# Nanobody variants against thiamine-phosphate synthase

The surface covered by this nanobody centred on a helix near the N-terminus of thiamine-phosphate synthase from Saccharopolyspora erythraea. It offered a phenylalanine set among small residues, with charged side chains and loops around it. Every statement about binding here rests on computed structures and rankings, with no experimental measurement behind it.

Target sequence: MPGLDGFGIRARLEEALLYLCTDARTERGDLAEFADAALDGGVDIIQLRDKSAGGAPLEARHELAALEVLAEACVRHGALLAVNDRADVAMAADADVLHLGQDDLPVELARRIVGDQVVVGRSTHDVVQADSAATEQGVDYFCTGPVWTTPTKPGREAAGLELVRHTAEHRGHGRPWFAIGGIGMDNIDEVVQAGARRVVVVRAITEAEDPRAAAAALRTKLG

Starting nanobody: QWQLVESGGGLVQAGGSLRLSCTASGFTVRSYPMGWYRQTAGNEREWVAFILTEGLIVYADSVKGRFTISRDNAKNTVYLQMNSLKPEDTAVYYCATFDLSGKRYREYWGQGTPVTVSS

In silico complex, binder last:
């Protein structure tokens, strides 16, 4: 969100409940309209996470072009722009948020690239990682999950609602955290009941016929 | 009307300490993010420390370990304890908050309190 400094970005993050990850929607060609609808529906943070077939990242030029589209939408709606994995892309795009997985650049090195204004988030997949991220220097928020996924999908097996319950019980520093993985309208009540106040969603909005309505419905469950 | 009033600035020798106070009216400091900024001549204001609504505290690298932000809800006041002061800490210090109750946020600023650190 252009115009916010590091205090402003973190104050906005503290209020954030609904976090959307999306690809660039290159085949559909509707990224601008999709982002506008989802943000109008109540998405607080939108992350570009786009990998080509086989999981390879987009070329930087294409990623920056998509990020420019998302940045304009975020300005119109007072939302935060997030970049996945790449600290150099986050810096080049003037992103508000950089999100790092366990195998990405170490937080200390990412901070040397993006500085202290940008919010840095961390993925966690078990109790040890979640407890570590709750107090890790240079981390502003973390995600716990995936809550639901199948064992046959690429990536990690489901951590289940038990990780959500653990995280809710052990939030000693007030650091924002988000539940992630397979969350949609059919199961968000269980996630909230387990103690999550904030969620990350993907398909529940990206595959919805009406992204605005889907975002609004999910948002109602959170606040 | 939301107001923020800073106090506690002054002249101090390098290595010394000062405690700045920011008293709020029209809202409660516990319910909103509160921050300290500073501004040197010819530059934009920059935050140095802030405390979020749920109590998370962040310091700028340049002051980490030397400055401490705290909140006294009973007095509706936020403090900045500044220790081991350096000439580079010379600035006008401002208290600020954000009201994020809509799509657009509002900023509220105090009038500032000057701090001079002599070498």
């Amino acid at each position: 969100m252009p115009g916010l400094d590091g205090f402003g970005i973190r104050a906005r993050l503290e209020e954030a409940l609904l976090y959307l990850c999306t690809d660039a929607r290159t085949e559909r060609g509707d990224l601008a309209e999709f982002a506008d609808a989802a943000l109008d529906g109540g998405v607080d943070i939108i992350q570009l996470r786009d990998k080509s077939a086989g999981g390879a990242p987009l070329e930087a030029r294409h990623e920056l072009a998509a990020l420019e589209v998302l940045a304009e939408a975020c300005v119109r709606h007072g939302a935060l722009l997030a970049v996945n994995d790449r600290a150099d892309v986050a810096m080049a795009a003037d992103a508000d948020v950089l999100h790092l997985g366990q195998d990405d650049l170490p937080v200390e090195l990412a901070r040397r690239i993006v500085g202290d204004q940008v919010v840095v988030g961390r993925s966690t997949h078990d109790v040890v990682q979640a407890d570590s991220a709750a107090t890790e220097q240079g981390v502003d928020y973390f995600c716990t999950g995936p809550v639901w996924t199948t064992p046959t999908k690429p990536g990690r097996e489901a951590a289940g609602l038990e990780l959500v319950r653990h995280t809710a019980e052990h939030r000693g520093h007030g650091r924002p955290w988000f539940a992630i993985g397979g969350i949609g309208m059919d199961n968000i009540d269980e996630v909230v009941q387990a103690g999550a106040r904030r969620v990350v969603v993907v398909r529940a909005i990206t595959e919805a016929e009406d992204p605005r309505a889907a975002a609004a419905a999910l948002r109602t469950k959170l606040g | 009307q939301w107001q923020l009033v800073e106090s506690g600035g002054g002249l101090v020798q390098a290595g010394g300490s000062l405690r700045l106070s920011c008293t709020a009216s029209g809202f409660t400091v516990r319910s909103y993010p509160m921050g300290w900024y500073r501004q040197t001549a010819g530059n934009e204001r920059e935050w140095v420390a802030f405390i979020l609504t749920e109590g998370l505290i962040v310091y700028a690298d340049s002051v980490k370990g030397r400055f401490t932000i705290s909140r006294d809800n009973a007095k509706n006041t936020v403090y900045l304890q500044m220790n081991s002061l350096k000439p580079e800490d010379t600035a006008v210090y401002y208290c600020a908050t954000f009201d994020l109750s809509g799509k657009r946020y509002r900023e509220y600023w105090g009038q500032g309190t000057p701090v001079t650190v002599s070498s």

Numbering is sequential along each chain and follows no antibody scheme. In the starting model, binder residues from all three CDRs and the framework surrounded target Phe7, while CDR2 also reached target Glu14. Each variant was compared with the parent sequence, meaning the best design up to that point.

## Glutamate in place of Leu100

Glutamate in place of Leu100, in CDR3, was predicted to weaken binding greatly. The leucine had rested against target Ala11 and Glu15, so the replacement probably sacrificed a nonpolar contact while bringing two negative charges together. The variant could not be placed reliably, which made its new contacts uninterpretable.

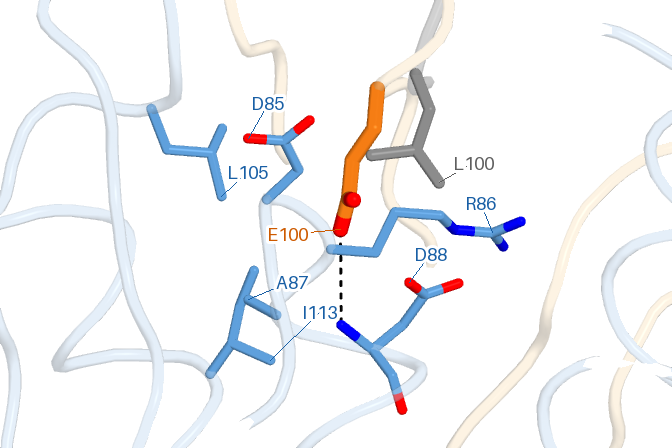
Glutamate (orange) in place of binder Leu100 (gray), with the parent overlaid on the new pose and target residues including Asp85, Arg86 and Asp88 in blue. Dashes in these pictures mark polar contacts in a single prediction; the text follows the consensus of the predictions, so the two can differ.

## Arginine in place of Glu54

With arginine in place of Glu54, in CDR2, the design ranked far worse. The glutamate had formed a salt bridge with target Arg197 and a backbone hydrogen bond to target Glu14, despite their like charges. Arginine might have suited Glu14, but no dependable pose emerged, perhaps because the pairing with Arg197 mattered more.

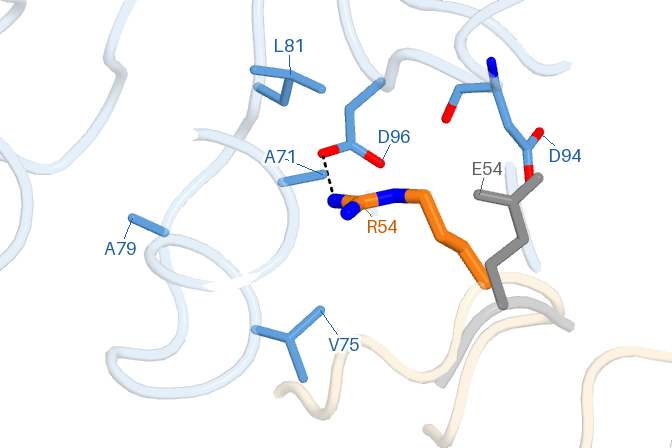
Arginine in place of binder Glu54, with the parent overlaid and target Val75, Asp94 and Asp96 shown.

## Leucine in place of Lys103

Leucine in place of Lys103, in CDR3, underperformed badly in silico. The lysine had hydrogen-bonded to target His77, which a leucine side chain cannot do. The binder's position became uncertain, possibly because this edge of the site preferred a polar group.

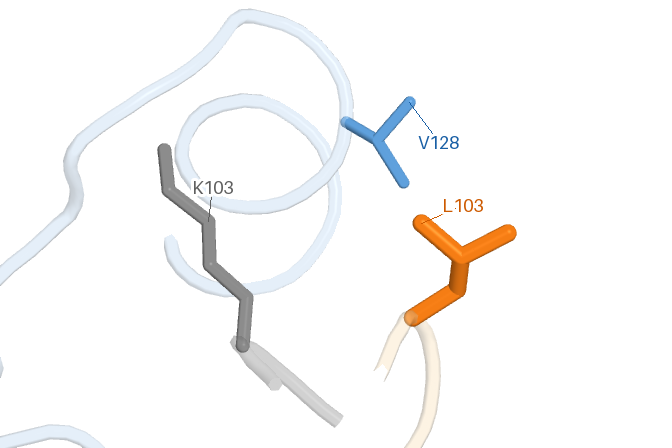
Leucine in place of binder Lys103, overlaid with the parent, alongside target Val128.

## Isoleucine in place of Leu52

The modelled interaction became much weaker with isoleucine in place of Leu52. This CDR2 leucine had lain along the target helix, touching Phe7, Arg10, Ala11 and Glu14. Isoleucine has the same volume but branches nearer the backbone, so the loss of a credible pose suggested sensitivity to shape.

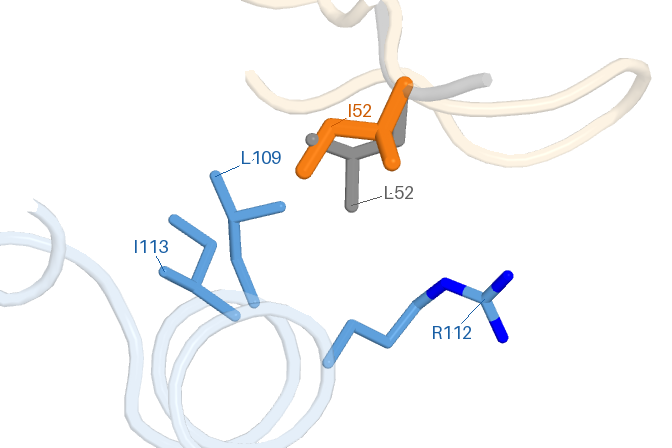
Isoleucine in place of binder Leu52, in an overlay showing target Leu109, Arg112 and Ile113.

## Glutamine in place of Phe98

Glutamine in place of Phe98, in CDR3, ranked far below the parent sequence. The ring had covered target Phe7 and Gly8, and a polar amide was probably a poor partner for that nonpolar patch. The resulting complex was too uncertain to interpret.

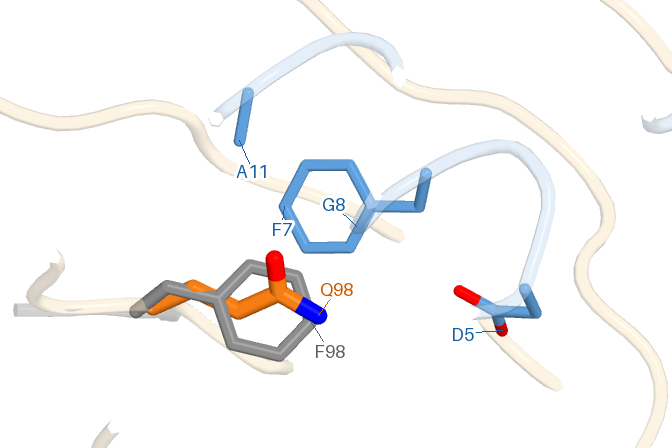
Glutamine in place of binder Phe98, with target Asp5, Phe7, Gly8 and Ala11.

## Aspartate in place of Glu54

Predicted binding fell sharply with aspartate in place of Glu54, and no reliable pose remained. The charge was preserved, but a side chain shorter by one methylene may have failed to reach target Arg197. Together with the arginine variant, this suggested that both length and charge counted.

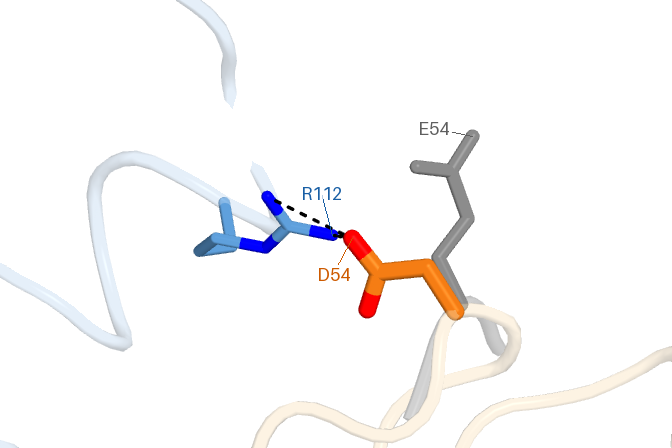
Aspartate in place of binder Glu54, with the parent overlaid and target Arg112 shown.

## Isoleucine in place of Pro33

The variant with isoleucine in place of Pro33, in CDR1, ranked much worse. Proline had fitted against target Phe7 and Ala11 while restricting its own backbone. Added bulk or lost rigidity could explain why the binder no longer docked convincingly.

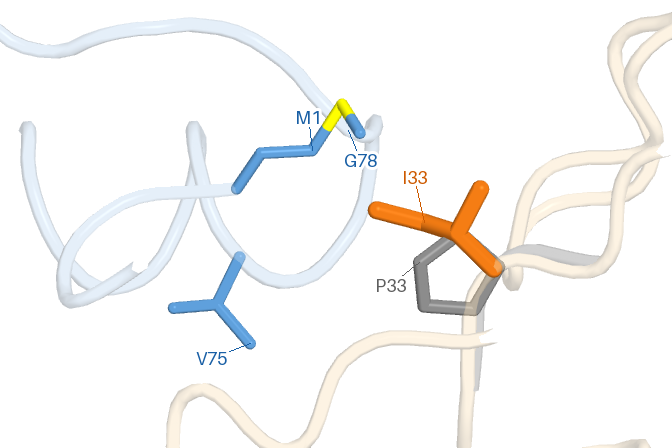
Isoleucine in place of binder Pro33, in an overlay showing target Met1, Val75 and Gly78.

## Leucine in place of Pro33

Leucine in place of Pro33 also underperformed by a wide margin, leaving the pose in doubt. Moving the branch point outward did not help, so hydrophobicity alone seemed unable to reproduce proline's fit against target Phe7 and Ala11.

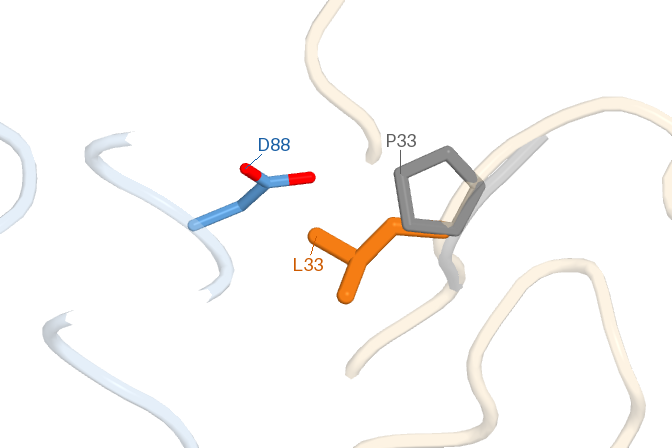
Leucine in place of binder Pro33, overlaid with the parent, alongside target Asp88.

## Isoleucine in place of Leu100

Isoleucine in place of Leu100 left the ranking essentially unchanged. It kept the contact with target Ala11 and exchanged target Glu15 for Arg12. This position apparently accepted either aliphatic shape, and the parent sequence retained leucine.

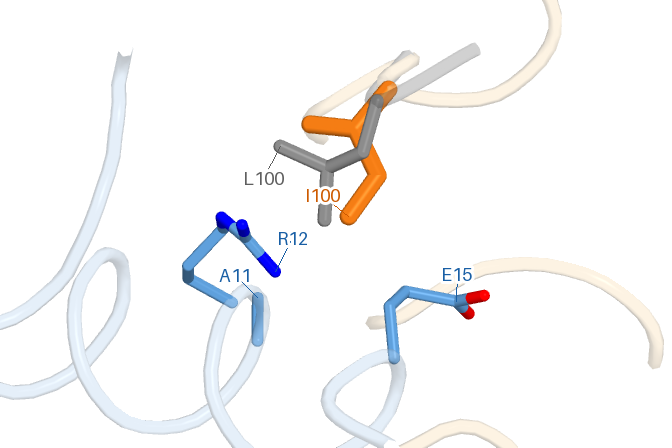
Isoleucine in place of binder Leu100, with target Ala11, Arg12 and Glu15.

## Histidine in place of Leu52

Histidine in place of Leu52 was predicted to weaken binding severely. No trustworthy arrangement was found, and a flat, polar ring probably could not mimic leucine's packing around target Phe7 and Ala11.

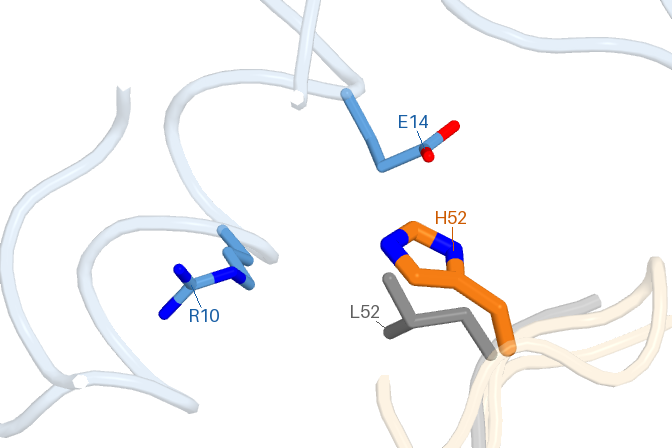
Histidine in place of binder Leu52, in an overlay showing target Arg10 and Glu14.

## Tyrosine in place of Gly35

With tyrosine in place of Gly35, at the end of CDR1, the modelled interaction got far weaker. Glycine had only grazed target Phe7, but its lack of a side chain may have left room for that ring. Tyrosine plausibly filled the space, although the pose was too doubtful to confirm this.

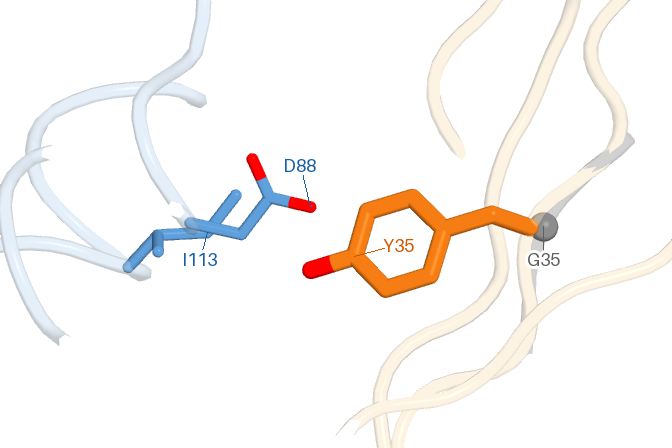
Tyrosine in place of binder Gly35, with the parent overlaid and target Asp88 and Ile113 shown.

## Tryptophan in place of Phe98

Tryptophan in place of Phe98 ranked far worse and gave no well-defined complex. The side chain remained aromatic, but the larger indole probably crowded target Phe7 and Gly8, where phenylalanine had fitted.

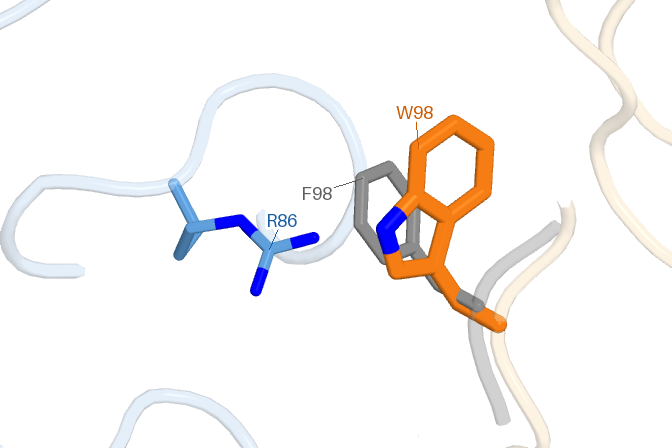
Tryptophan in place of binder Phe98, overlaid with the parent, alongside target Arg86.

## Lysine in place of Leu52

Lysine in place of Leu52 underperformed heavily in silico. In principle it could have paired with target Glu14, but it also brought a positive charge toward target Arg10 and removed branched, nonpolar packing. Those costs may explain the absence of a reliable pose.

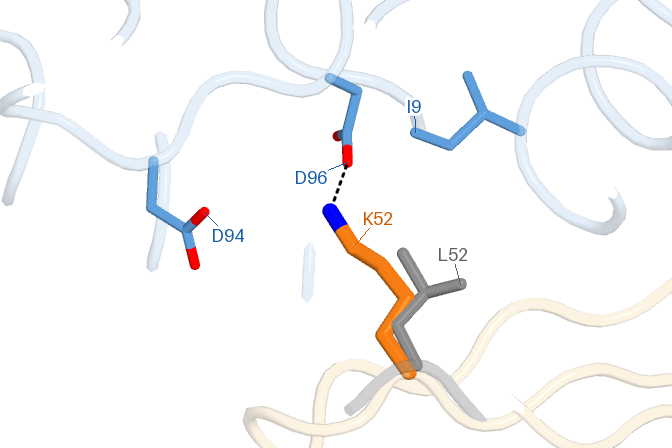
Lysine in place of binder Leu52, in an overlay showing target Ile9, Asp94 and Asp96.

## Asparagine in place of Val58

Asparagine in place of Val58, in CDR2, ranked better, and this variant became the parent sequence. Both side chains only brushed target Arg10. Elsewhere, binder Trp47 lost its packing against target Gly6 and Gln117, and binder Phe50 lost its packing against Gly6. A polar amide may suit this peripheral position, but the contacts did not explain the gain.

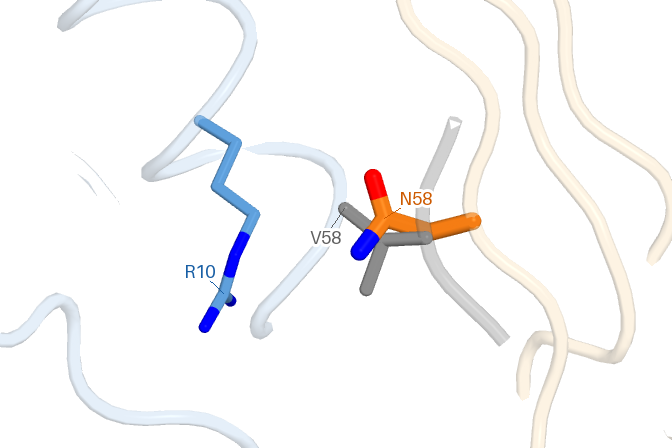
Asparagine in place of binder Val58, with target Arg10.

## Glutamine in place of Lys103

Glutamine in place of Lys103 ranked about level with the new parent sequence and was not carried forward. In that parent, the lysine lay against target His77 and made both a salt bridge with target Asp40 and a hydrogen bond to its backbone. Glutamine merely skimmed target Asp40, His77 and Gly78. The salt bridge therefore seemed dispensable. Polarity may have mattered more, although leucine had been tested in a different parent.

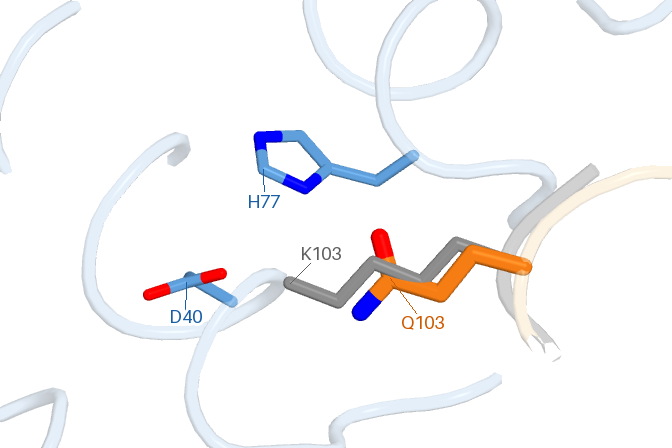
Glutamine in place of binder Lys103, with target Asp40 and His77.

## Phenylalanine in place of Leu52

Phenylalanine in place of Leu52 made the modelled interaction much weaker and the placement unreliable. Its rigid ring was probably too bulky for leucine's seat between target Phe7 and Glu14, again pointing to a requirement for shape.

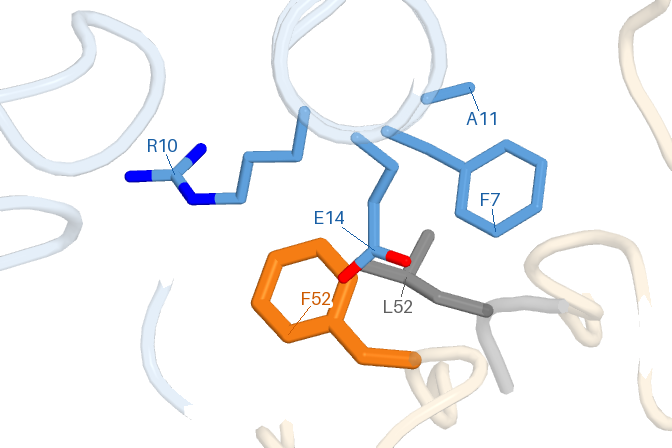
Phenylalanine in place of binder Leu52, with target Phe7, Arg10, Ala11 and Glu14.

## Leucine in place of Phe98

Leucine in place of Phe98 was predicted to strengthen binding and was kept. It still lay against target Phe7 but gave up target Gly8, while binder Phe50 regained its contact with target Gly6. A smaller hydrophobic side chain may have let the helix settle more comfortably. That reading also fitted the poor results with polar glutamine and bulky tryptophan.

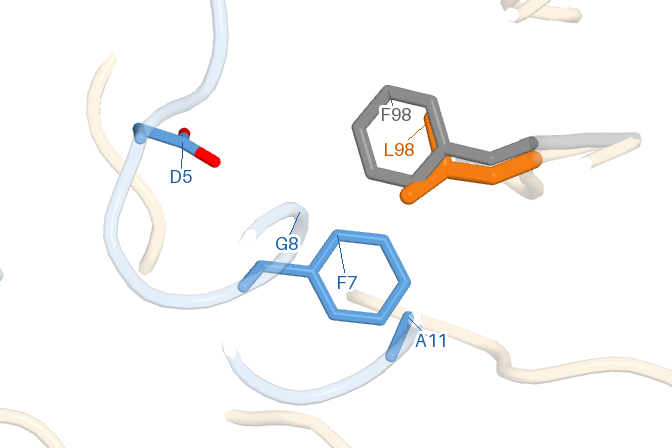
Leucine in place of binder Phe98, with target Asp5, Phe7, Gly8 and Ala11.

## The final design and the target's preferences

The best design carried asparagine in place of Val58 and leucine in place of Phe98. It ranked far better than the starting nanobody, and its interface was predicted with confidence.

Final sequence: QWQLVESGGGLVQAGGSLRLSCTASGFTVRSYPMGWYRQTAGNEREWVAFILTEGLINYADSVKGRFTISRDNAKNTVYLQMNSLKPEDTAVYYCATLDLSGKRYREYWGQGTPVTVSS

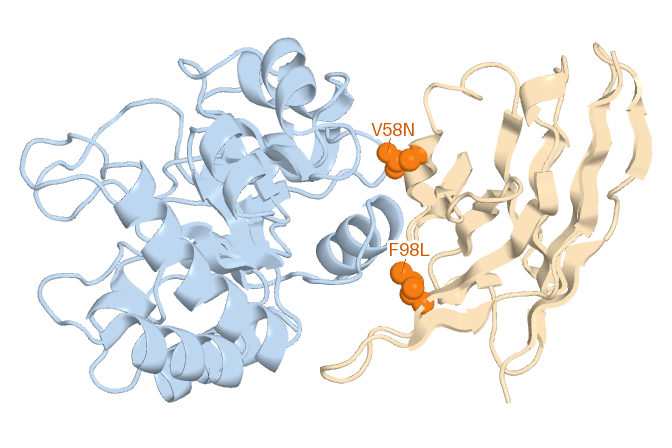
The final complex, with the target pale blue, the binder pale orange, and binder Asn58 and Leu98 as orange spheres.

The predictions favored a closely fitted, nonpolar enclosure for target Phe7, built from binder Pro33, Tyr37, Trp47, Phe50, Leu52 and Leu98. Among the residues tried, they preferred proline at 33, glycine at neighbouring 35, and leucine at both 52 and 98.

Polar contacts bordered this core. Binder Thr53 and Glu54 hydrogen-bonded to target Glu14, and glutamate was favored at 54, probably for its reach to target Arg197. Binder Tyr37 and Trp47 hydrogen-bonded to target Asp5 and Gln117, respectively, though neither was varied. At the binder's periphery, the predictions accepted leucine or isoleucine at 100 and lysine or glutamine at 103, and preferred asparagine to valine at 58.

They argued against adding bulk or polarity around target Phe7, altering the branching at binder position 52, shortening or reversing the charged side chain at 54, and placing an acid at 100 or leucine at 103.